The surface this nanobody covers on its target, an archaeal ferredoxin, is built from a few short pieces of chain. A loop carrying isoleucine, glycine and cysteine runs into an alanine-rich helix. Nearby lie a strand with a methionine, a second helix with several charged residues, and a loop with proline and valine.

Target sequence: MADENQITQTVNEQSQQSSKKYKIEHDRPNCIGCAACAAVAPDFWTMHEDGKSDIVGCKTRDDEWEELDIEEKNYQVNKEAADSCPVNVIHITNKETGEKII

Starting nanobody: QVQLVESGGGLVQAGGSLRLSCAASRYIEDGDVMAWFRRAPGKEREFVAAIFWSDGSAYYADSVKGRFTISRDHAKNTVSLQMNSLRPEDTAVYYCAIFVVEYLGSRIKVDAYWGQGTRVTVSA

Co-folded model of the target and the binder:
Amino acid sequence: MADENQITQTVNEQSQQSSKKYKIEHDRPNCIGCAACAAVAPDFWTMHEDGKSDIVGCKTRDDEWEELDIEEKNYQVNKEAADSCPVNVIHITNKETGEKII
Amino acid sequence: QVQLVESGGGLVQAGGSLRLSCAASRYIEDGDVMAWFRRAPGKEREFVAAIFWSDGSAYYADSVKGRFTISRDHAKNTVSLQMNSLRPEDTAVYYCAIFVVEYLGSRIKVDAYWGQGTRVTVSA
Repeated sequence: MADENQITQTVNEQSQQSSKKYKIEHDRPNCIGCAACAAVAPDFWTMHEDGKSDIVGCKTRDDEWEELDIEEKNYQVNKEAADSCPVNVIHITNKETGEKII
Repeated sequence: QVQLVESGGGLVQAGGSLRLSCAASRYIEDGDVMAWFRRAPGKEREFVAAIFWSDGSAYYADSVKGRFTISRDHAKNTVSLQMNSLRPEDTAVYYCAIFVVEYLGSRIKVDAYWGQGTRVTVSA
């Protein structure tokens, strides 16, 4: 049974999560290491020692994909990073509509 | 520090061709990636093509596949973009870029260097 503190924390997390309208996903296993995303969007993308890129602050899934929910103000710079990827391993979804933008 | 100088832009009619060239001021390392980006009036910069300096593997934006070819010349430290079957939508300023990945002890630093751009105008 959730107590009053747990319910309050759950509501606050859902409220903060709802302000993050977009989800970034990174098919990291298929990243080729060209560094374009890190060059274009250095606040959100960095290169790892294994030669592939990572989303700064991401959650890593069991399949080694990375994901991060972002606010609308950070959409354009991450869209540019996604558009720069020559193998198209960076994906952005509108969480409110379900639209797969890239 | 890398300085990049583009050339080859100009005015061409739709269906025509242009060849862009980009010369680097120093030897390009095998770990580097060279690329072309473009910016159309009123639009954001977008990726066009990239080439890995070491093995010449090339990658293209969907909008230019089959029409554009990126190539490198190790001896001249140059990258080129052959643009065929040009369309009015290809009108943009084209920028050469190099992405340098530097290992600094336990840190990895990515530096991007950009040329000044060369204008390509494709008339209907």

Residues are numbered sequentially along each chain, without an antibody numbering scheme. Every structure and outcome here is computed rather than measured, with changes in binding reflecting how a structure prediction model rates each variant's interface.

## Variant 1: A112I

Q: What happens when Ala112, in the binder's CDR3 loop, becomes isoleucine?

A: A112I is predicted to diminish binding relative to the starting design. The model cannot place either nanobody on the target with confidence, so there are no reliable contacts to explain the difference. Alanine stays.

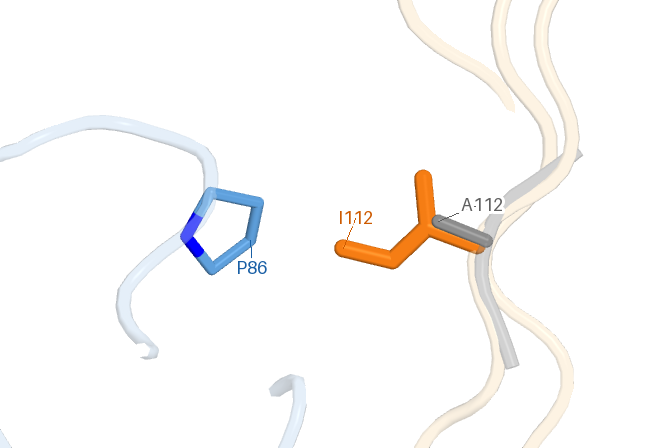
A112I near target Pro86, with the old binder laid onto the new pose and the old side chain in gray, the new one in orange and target residues in blue. Each close-up shows one of several predicted models, with close polar atoms joined by dashes; some don't hold up in repeat predictions, and the text doesn't count them.

## Variant 2: V110L

Q: How does leucine compare with valine at position 110 of CDR3?

A: The V110L variant is a poorer predicted binder than the start. Leucine is one carbon larger and similarly nonpolar, but with both poses uncertain, we cannot say what that carbon meets. The change is dropped.

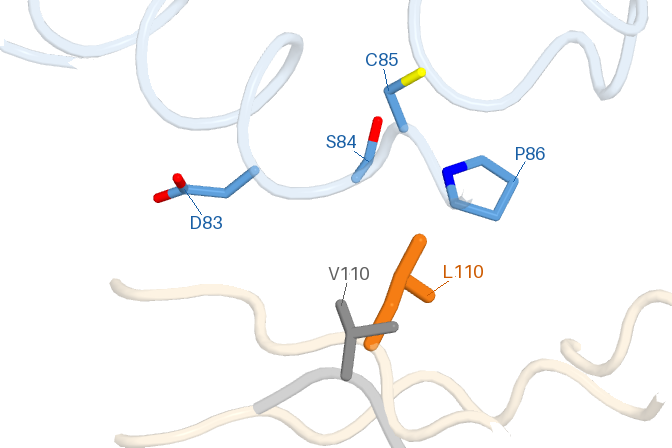
V110L with target Asp83, Ser84, Cys85 and Pro86, the old binder laid onto the new pose.

## Variant 3: F99W

Q: What does a larger aromatic side chain do in place of CDR3's Phe99?

A: With F99W, the nanobody is predicted to bind more weakly. Its position on the target is unsettled both before and after the change, which leaves the cause open. The start remains the best design so far.

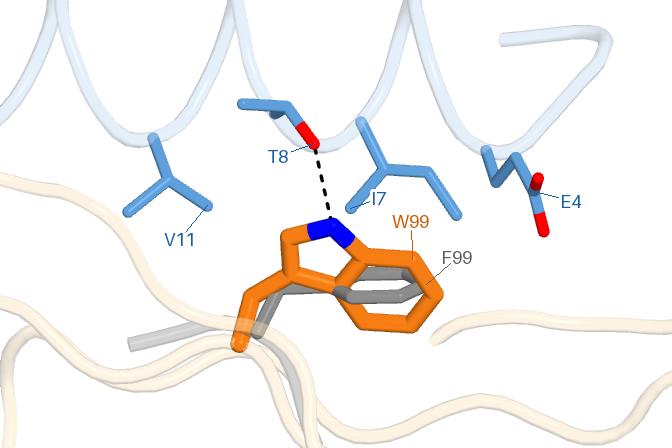
F99W with target Glu4, Ile7, Thr8 and Val11, the old binder laid onto the new pose.

## Variant 4: Y103V

Q: What if Tyr103 in CDR3 gives way to valine?

A: Y103V is predicted to boost binding, and this variant becomes the best design so far. The nanobody now takes a defined pose, yet Val103 makes no consistent contact with the target. Direct contacts therefore do not explain the gain. Perhaps the bulky tyrosine hinders the loop from settling against the surface.

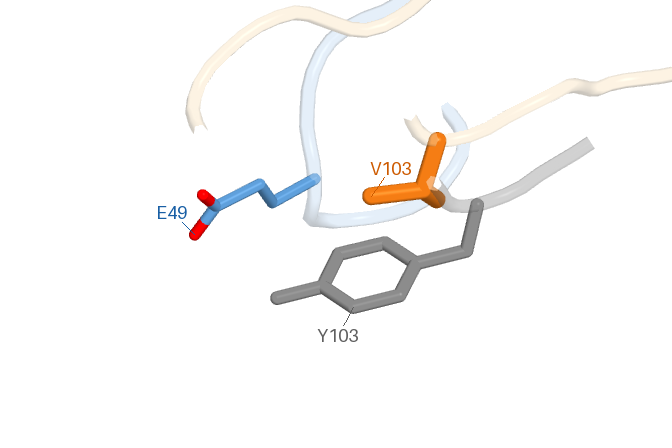
Y103V shown with target Glu49.

## Variant 5: F52N

Q: With Val103 in place, how does asparagine fare at Phe52 in CDR2?

A: F52N is predicted to diminish binding and is not kept. Phe52 lies against the target's Ile32, Gly33 and Cys34, whereas the asparagine variant has no dependable pose. Glycine leaves its backbone accessible to a flat ring, and a small polar amide probably cannot cover this loop as well.

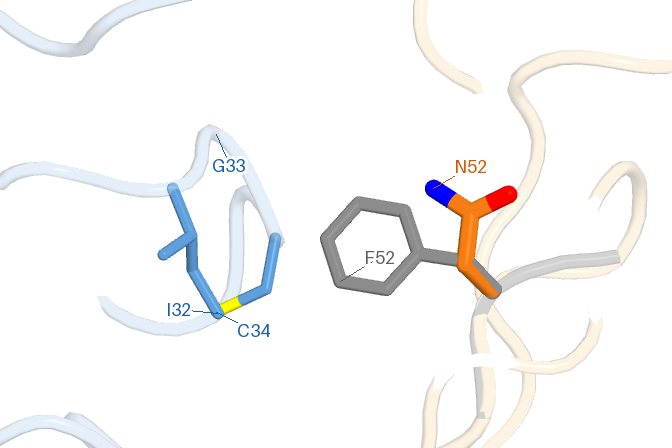
F52N with target Ile32, Gly33 and Cys34, the variant laid onto the earlier design's pose.

## Variant 6: D55G

Q: What comes of replacing CDR2's Asp55 with glycine?

A: The D55G variant is predicted to bind far more weakly, so aspartate stays. Asp55 has no lasting contact with the target, yet the pose becomes uncertain without it. The contacts offer no explanation, though glycine's flexibility could loosen the loop that presents the binder's Phe52.

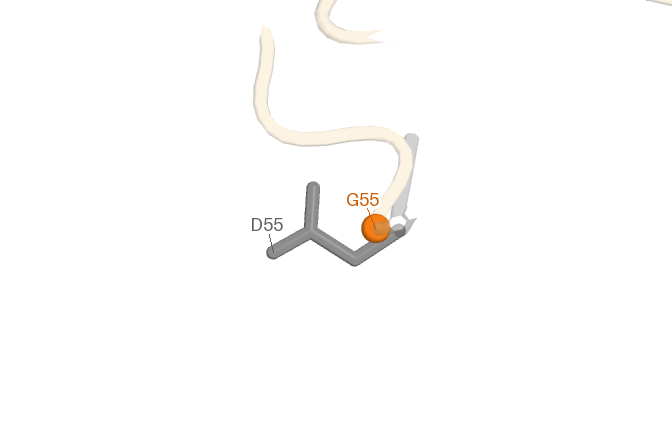
D55G laid onto the earlier design's pose, with no target residue close enough to draw.

## Variant 7: A112L

Q: How does leucine do in place of the binder's Ala112?

A: A112L makes a much poorer predicted binder and is set aside. Ala112 rests against Ala39 in the target's alanine-rich helix, and with leucine the model no longer finds a convincing placement. Contact between two alanines suggests a close approach, which may leave no room for three more carbons.

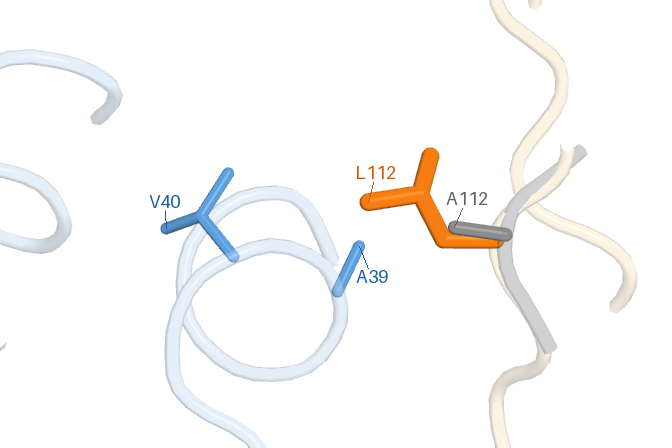
A112L with target Ala39 and Val40, laid onto the earlier design's pose.

## Variant 8: F99W alongside Val103

Q: What does tryptophan do at binder position 99 now that the design has a defined pose?

A: Here F99W is predicted to diminish binding sharply. Phe99 spreads over the target's Ala35, Ala36 and Ala39, and the tryptophan variant cannot be placed reliably. Alanines make a low, nonpolar surface suited to a phenyl ring, while tryptophan's fused rings may be too wide for the space. Phenylalanine stays.

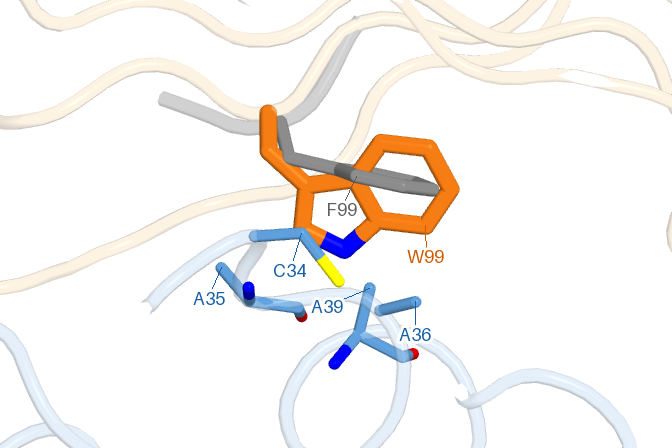
F99W with target Cys34, Ala35, Ala36 and Ala39, laid onto the earlier design's pose.

## Variant 9: V110M

Q: What about a long, flexible methionine at the binder's Val110?

A: The V110M variant is predicted to bind much more weakly and is discarded. Val110 sits against the target's Ala35, Ala38, Ala39 and Met47; with methionine, the pose is in doubt. Methionine matches the nonpolar character of this patch, so its length is the likelier problem.

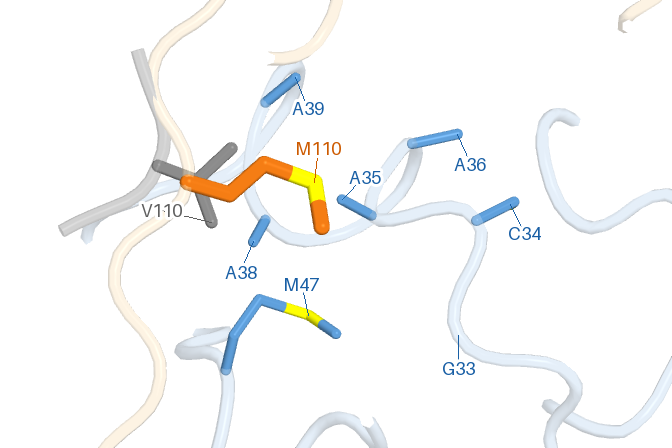
V110M with target residues including Ala35, Ala38, Ala39 and Met47, laid onto the earlier design's pose.

## Variant 10: V33M

Q: How does the same substitution play out at Val33 in CDR1?

A: V33M is predicted to diminish binding greatly, so valine is retained. Val33 touches the target's Cys34, on the loop that the binder's Phe52 also covers. The methionine variant has no trustworthy pose, possibly because a longer side chain holds that loop too far away.

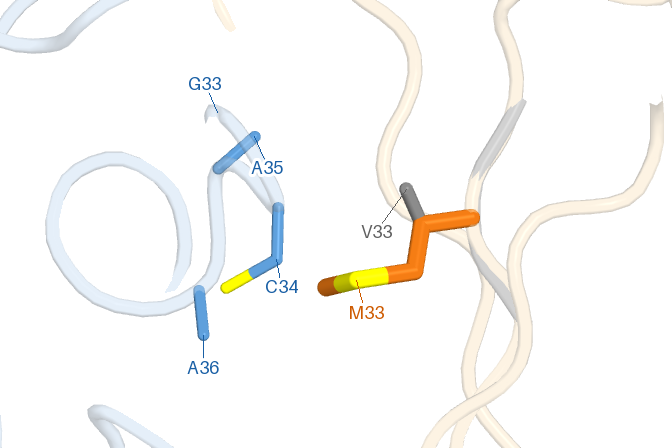
V33M with target Gly33, Cys34, Ala35 and Ala36, laid onto the earlier design's pose.

## Variant 11: F99T

Q: What if the binder's Phe99 becomes the smaller threonine?

A: With F99T, the nanobody is predicted to bind more weakly, and the change is left behind. The ring that covers the target's Ala35, Ala36 and Ala39 is gone, and the pose turns uncertain. Threonine is probably too short and too polar to fill that space. Together with tryptophan, it suggests a narrow size range here.

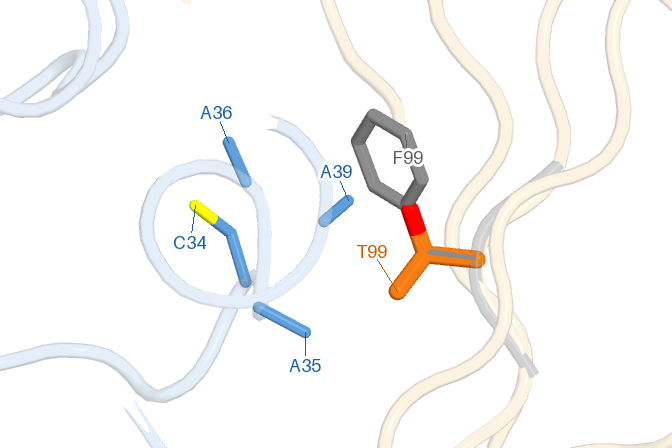
F99T with target Cys34, Ala35, Ala36 and Ala39, laid onto the earlier design's pose.

## Variant 12: Y59R

Q: What happens when arginine replaces Tyr59 in CDR2?

A: Y59R gives a far poorer predicted binder, and tyrosine stays. Tyr59 lies across the target's Ile32, Pro86 and Val87, bridging two loops, while the arginine variant lacks a settled position. All three partners are nonpolar, so they probably suit an aromatic ring better than a charge they cannot balance.

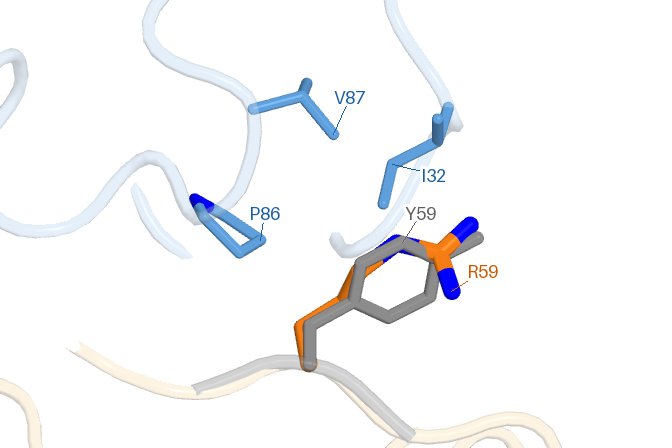
Y59R with target Ile32, Pro86 and Val87, laid onto the earlier design's pose.

## Variant 13: V110A

Q: How does alanine fare at the binder's Val110?

A: V110A is predicted to boost binding greatly, and it joins Y103V in the best design so far. Ala110 keeps valine's contacts with the target's Ala38 and Ala39 but no longer reaches Ala35 or Met47. A lone methyl group may let CDR3 sit more comfortably against the helix, which would also fit the results for leucine and methionine.

The interface shifts elsewhere too. Glu44 in the binder's framework gains a salt bridge with target Lys79, while the one between binder Arg45 and target Glu80 disappears. The binder's Phe47 and Phe99 lose touch with target Ser84 and Ala39, respectively.

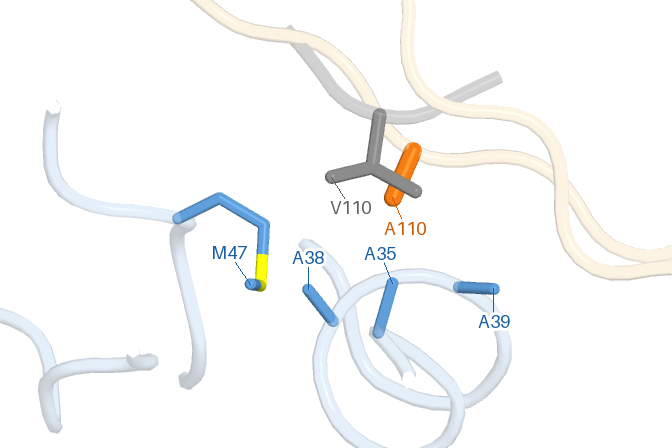
V110A with target Ala35, Ala38, Ala39 and Met47.

## Variant 14: A112L alongside Ala110

Q: With alanine at binder position 110, what does leucine do at nearby Ala112?

A: The A112L variant is again predicted to bind far more weakly and is dropped. Ala112 now only grazes the target's Ala39, yet leucine still leaves the nanobody without a reliable placement. Shrinking position 110 apparently does not make room for bulk here.

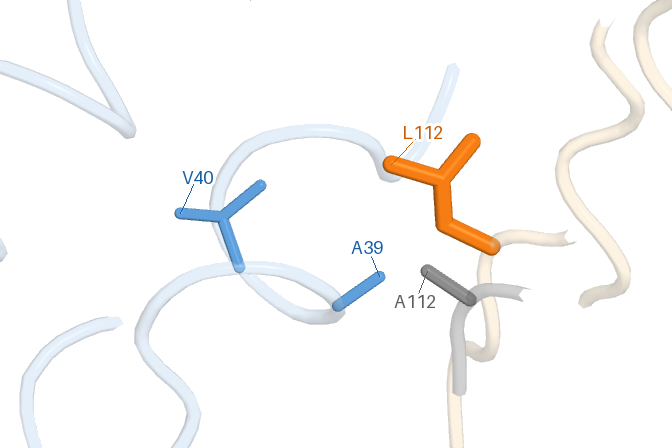
A112L with target Ala39 and Val40.

## Variant 15: A112G

Q: What about glycine in place of the binder's Ala112?

A: A112G leaves predicted binding essentially unchanged. Glycine, like alanine, just brushes the target's Ala39, and the binder's Phe99 regains its contact with that residue. The methyl group seems to contribute little, so staying small may be what matters at this position. The best design so far keeps alanine.

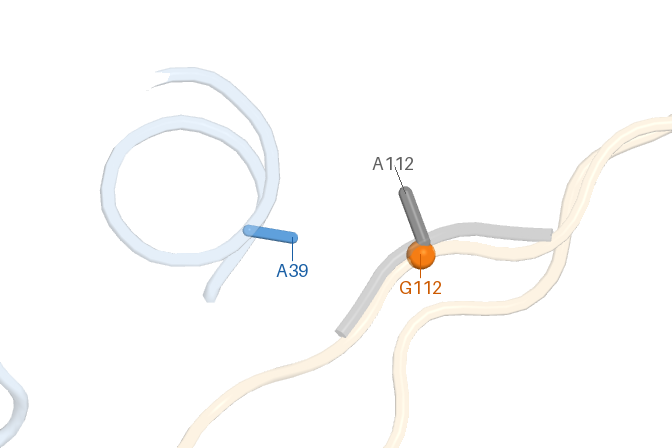
A112G with target Ala39.

## Variant 16: D111Y

Q: What comes of swapping CDR3's Asp111 for tyrosine?

A: The D111Y variant is predicted to bind more tightly and becomes the best design so far. Both side chains make only glancing contact with the target's Ala39, so the contacts do not account for the gain. Removing a charge beside a nonpolar patch might help, or the ring might support the shape of CDR3.

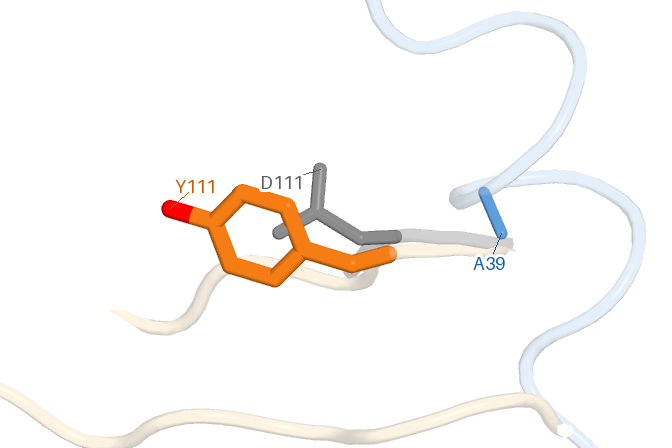
D111Y with target Ala39.

## Variant 17: Y111W

Q: How does tryptophan compare with the binder's new Tyr111?

A: Y111W is predicted to diminish binding, so tyrosine stays. Tryptophan skims the target's Ala39 just as tyrosine does, and its larger ring system finds no new partner. The contacts leave the loss unexplained.

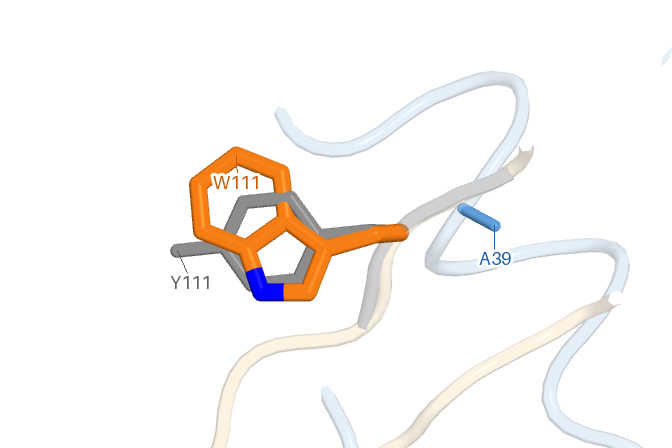
Y111W with target Ala39.

## Variant 18: F99Y

Q: What happens when the binder's Phe99 gains a hydroxyl group and becomes tyrosine?

A: The F99Y variant is a poorer predicted binder and is not carried forward. Phe99 rests on the target's Ala36, while tyrosine reaches both Ala36 and Ala39. Alanine side chains offer no hydrogen bond, so the cost of putting a hydroxyl near them may outweigh the added contact.

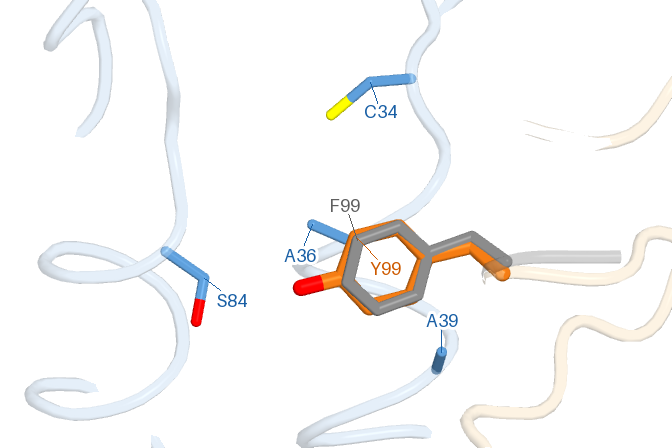
F99Y with target Cys34, Ala36, Ala39 and Ser84.

## Variant 19: A110V

Q: With Tyr111 in the binder, what does returning Ala110 to valine do?

A: A110V is predicted to diminish binding sharply, and alanine stays. Valine adds the target's Ala35 to the existing contacts with Ala38 and Ala39. Elsewhere, binder Glu44 gains a hydrogen bond to target Gln76, and binder Ala112 settles against target Ala39. These additions do not explain the drop, but as with the other side chains tried here, anything larger than alanine may crowd the helix.

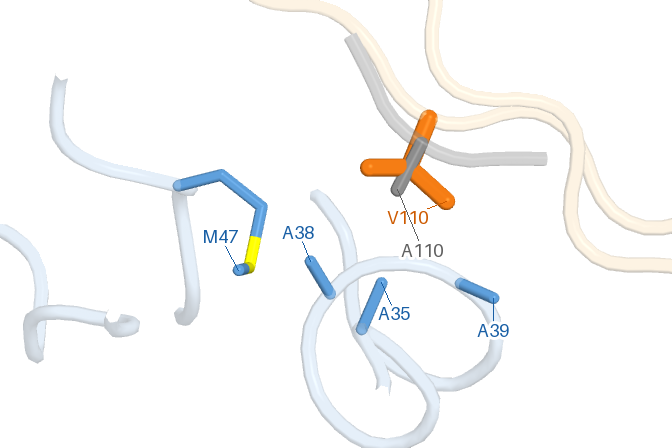
A110V with target Ala35, Ala38, Ala39 and Met47.

## The overall best design

The top-ranked design is variant 16, which carries Y103V, V110A and D111Y. It is predicted to bind far more tightly than the start, and its interface is modelled with confidence.

Final nanobody: QVQLVESGGGLVQAGGSLRLSCAASRYIEDGDVMAWFRRAPGKEREFVAAIFWSDGSAYYADSVKGRFTISRDHAKNTVSLQMNSLRPEDTAVYYCAIFVVEVLGSRIKAYAYWGQGTRVTVSA

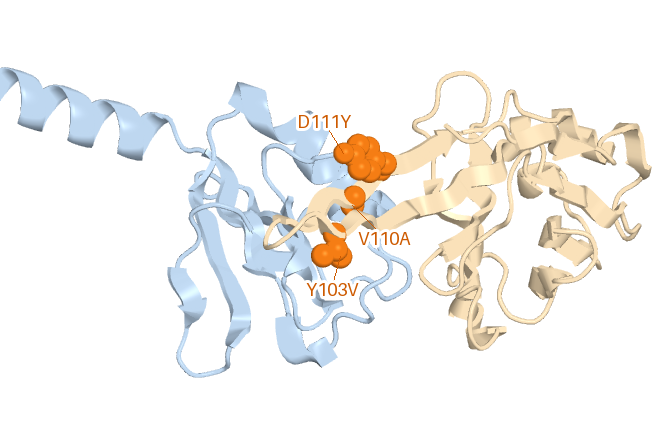
The final complex, with the target in pale blue, the binder in pale orange and the side chains that differ from the start as orange spheres.

## What this target wants from a binder

The predictions favor a close, mostly nonpolar fit, with aromatic rings at three binder positions. Phe52 covers target Ile32, Gly33 and Cys34, Tyr59 spans target Ile32, Pro86 and Val87, and Phe99 rests on target Ala36. They disfavor a small polar residue at 52 and arginine at 59, and at 99 they prefer phenylalanine to tryptophan, tyrosine and threonine.

Around those rings, the predictions favor compact side chains: alanine at 110 against target Ala38 and Ala39, alanine or glycine at 112, and valine at 33 against target Cys34. Every larger residue tried at these positions is predicted to diminish binding.

The rest of the modelled interface comes from binder positions that no variant tests. Ile108 meets target Met47 and Glu49, while framework residues Phe37 and Phe47 meet target Ser84 and Pro86, respectively. The binder's Glu44 pairs with target Lys79, though it also sits near the like charge of target Asp83.

Binder positions with little or no direct contact matter too: the predictions favor Asp55 over glycine, Val103 over tyrosine, and Tyr111 over aspartate or tryptophan. Above all, they argue against adding bulk at 99, 110 and 112, opposite the alanine-rich helix, even when a larger side chain touches more of the target.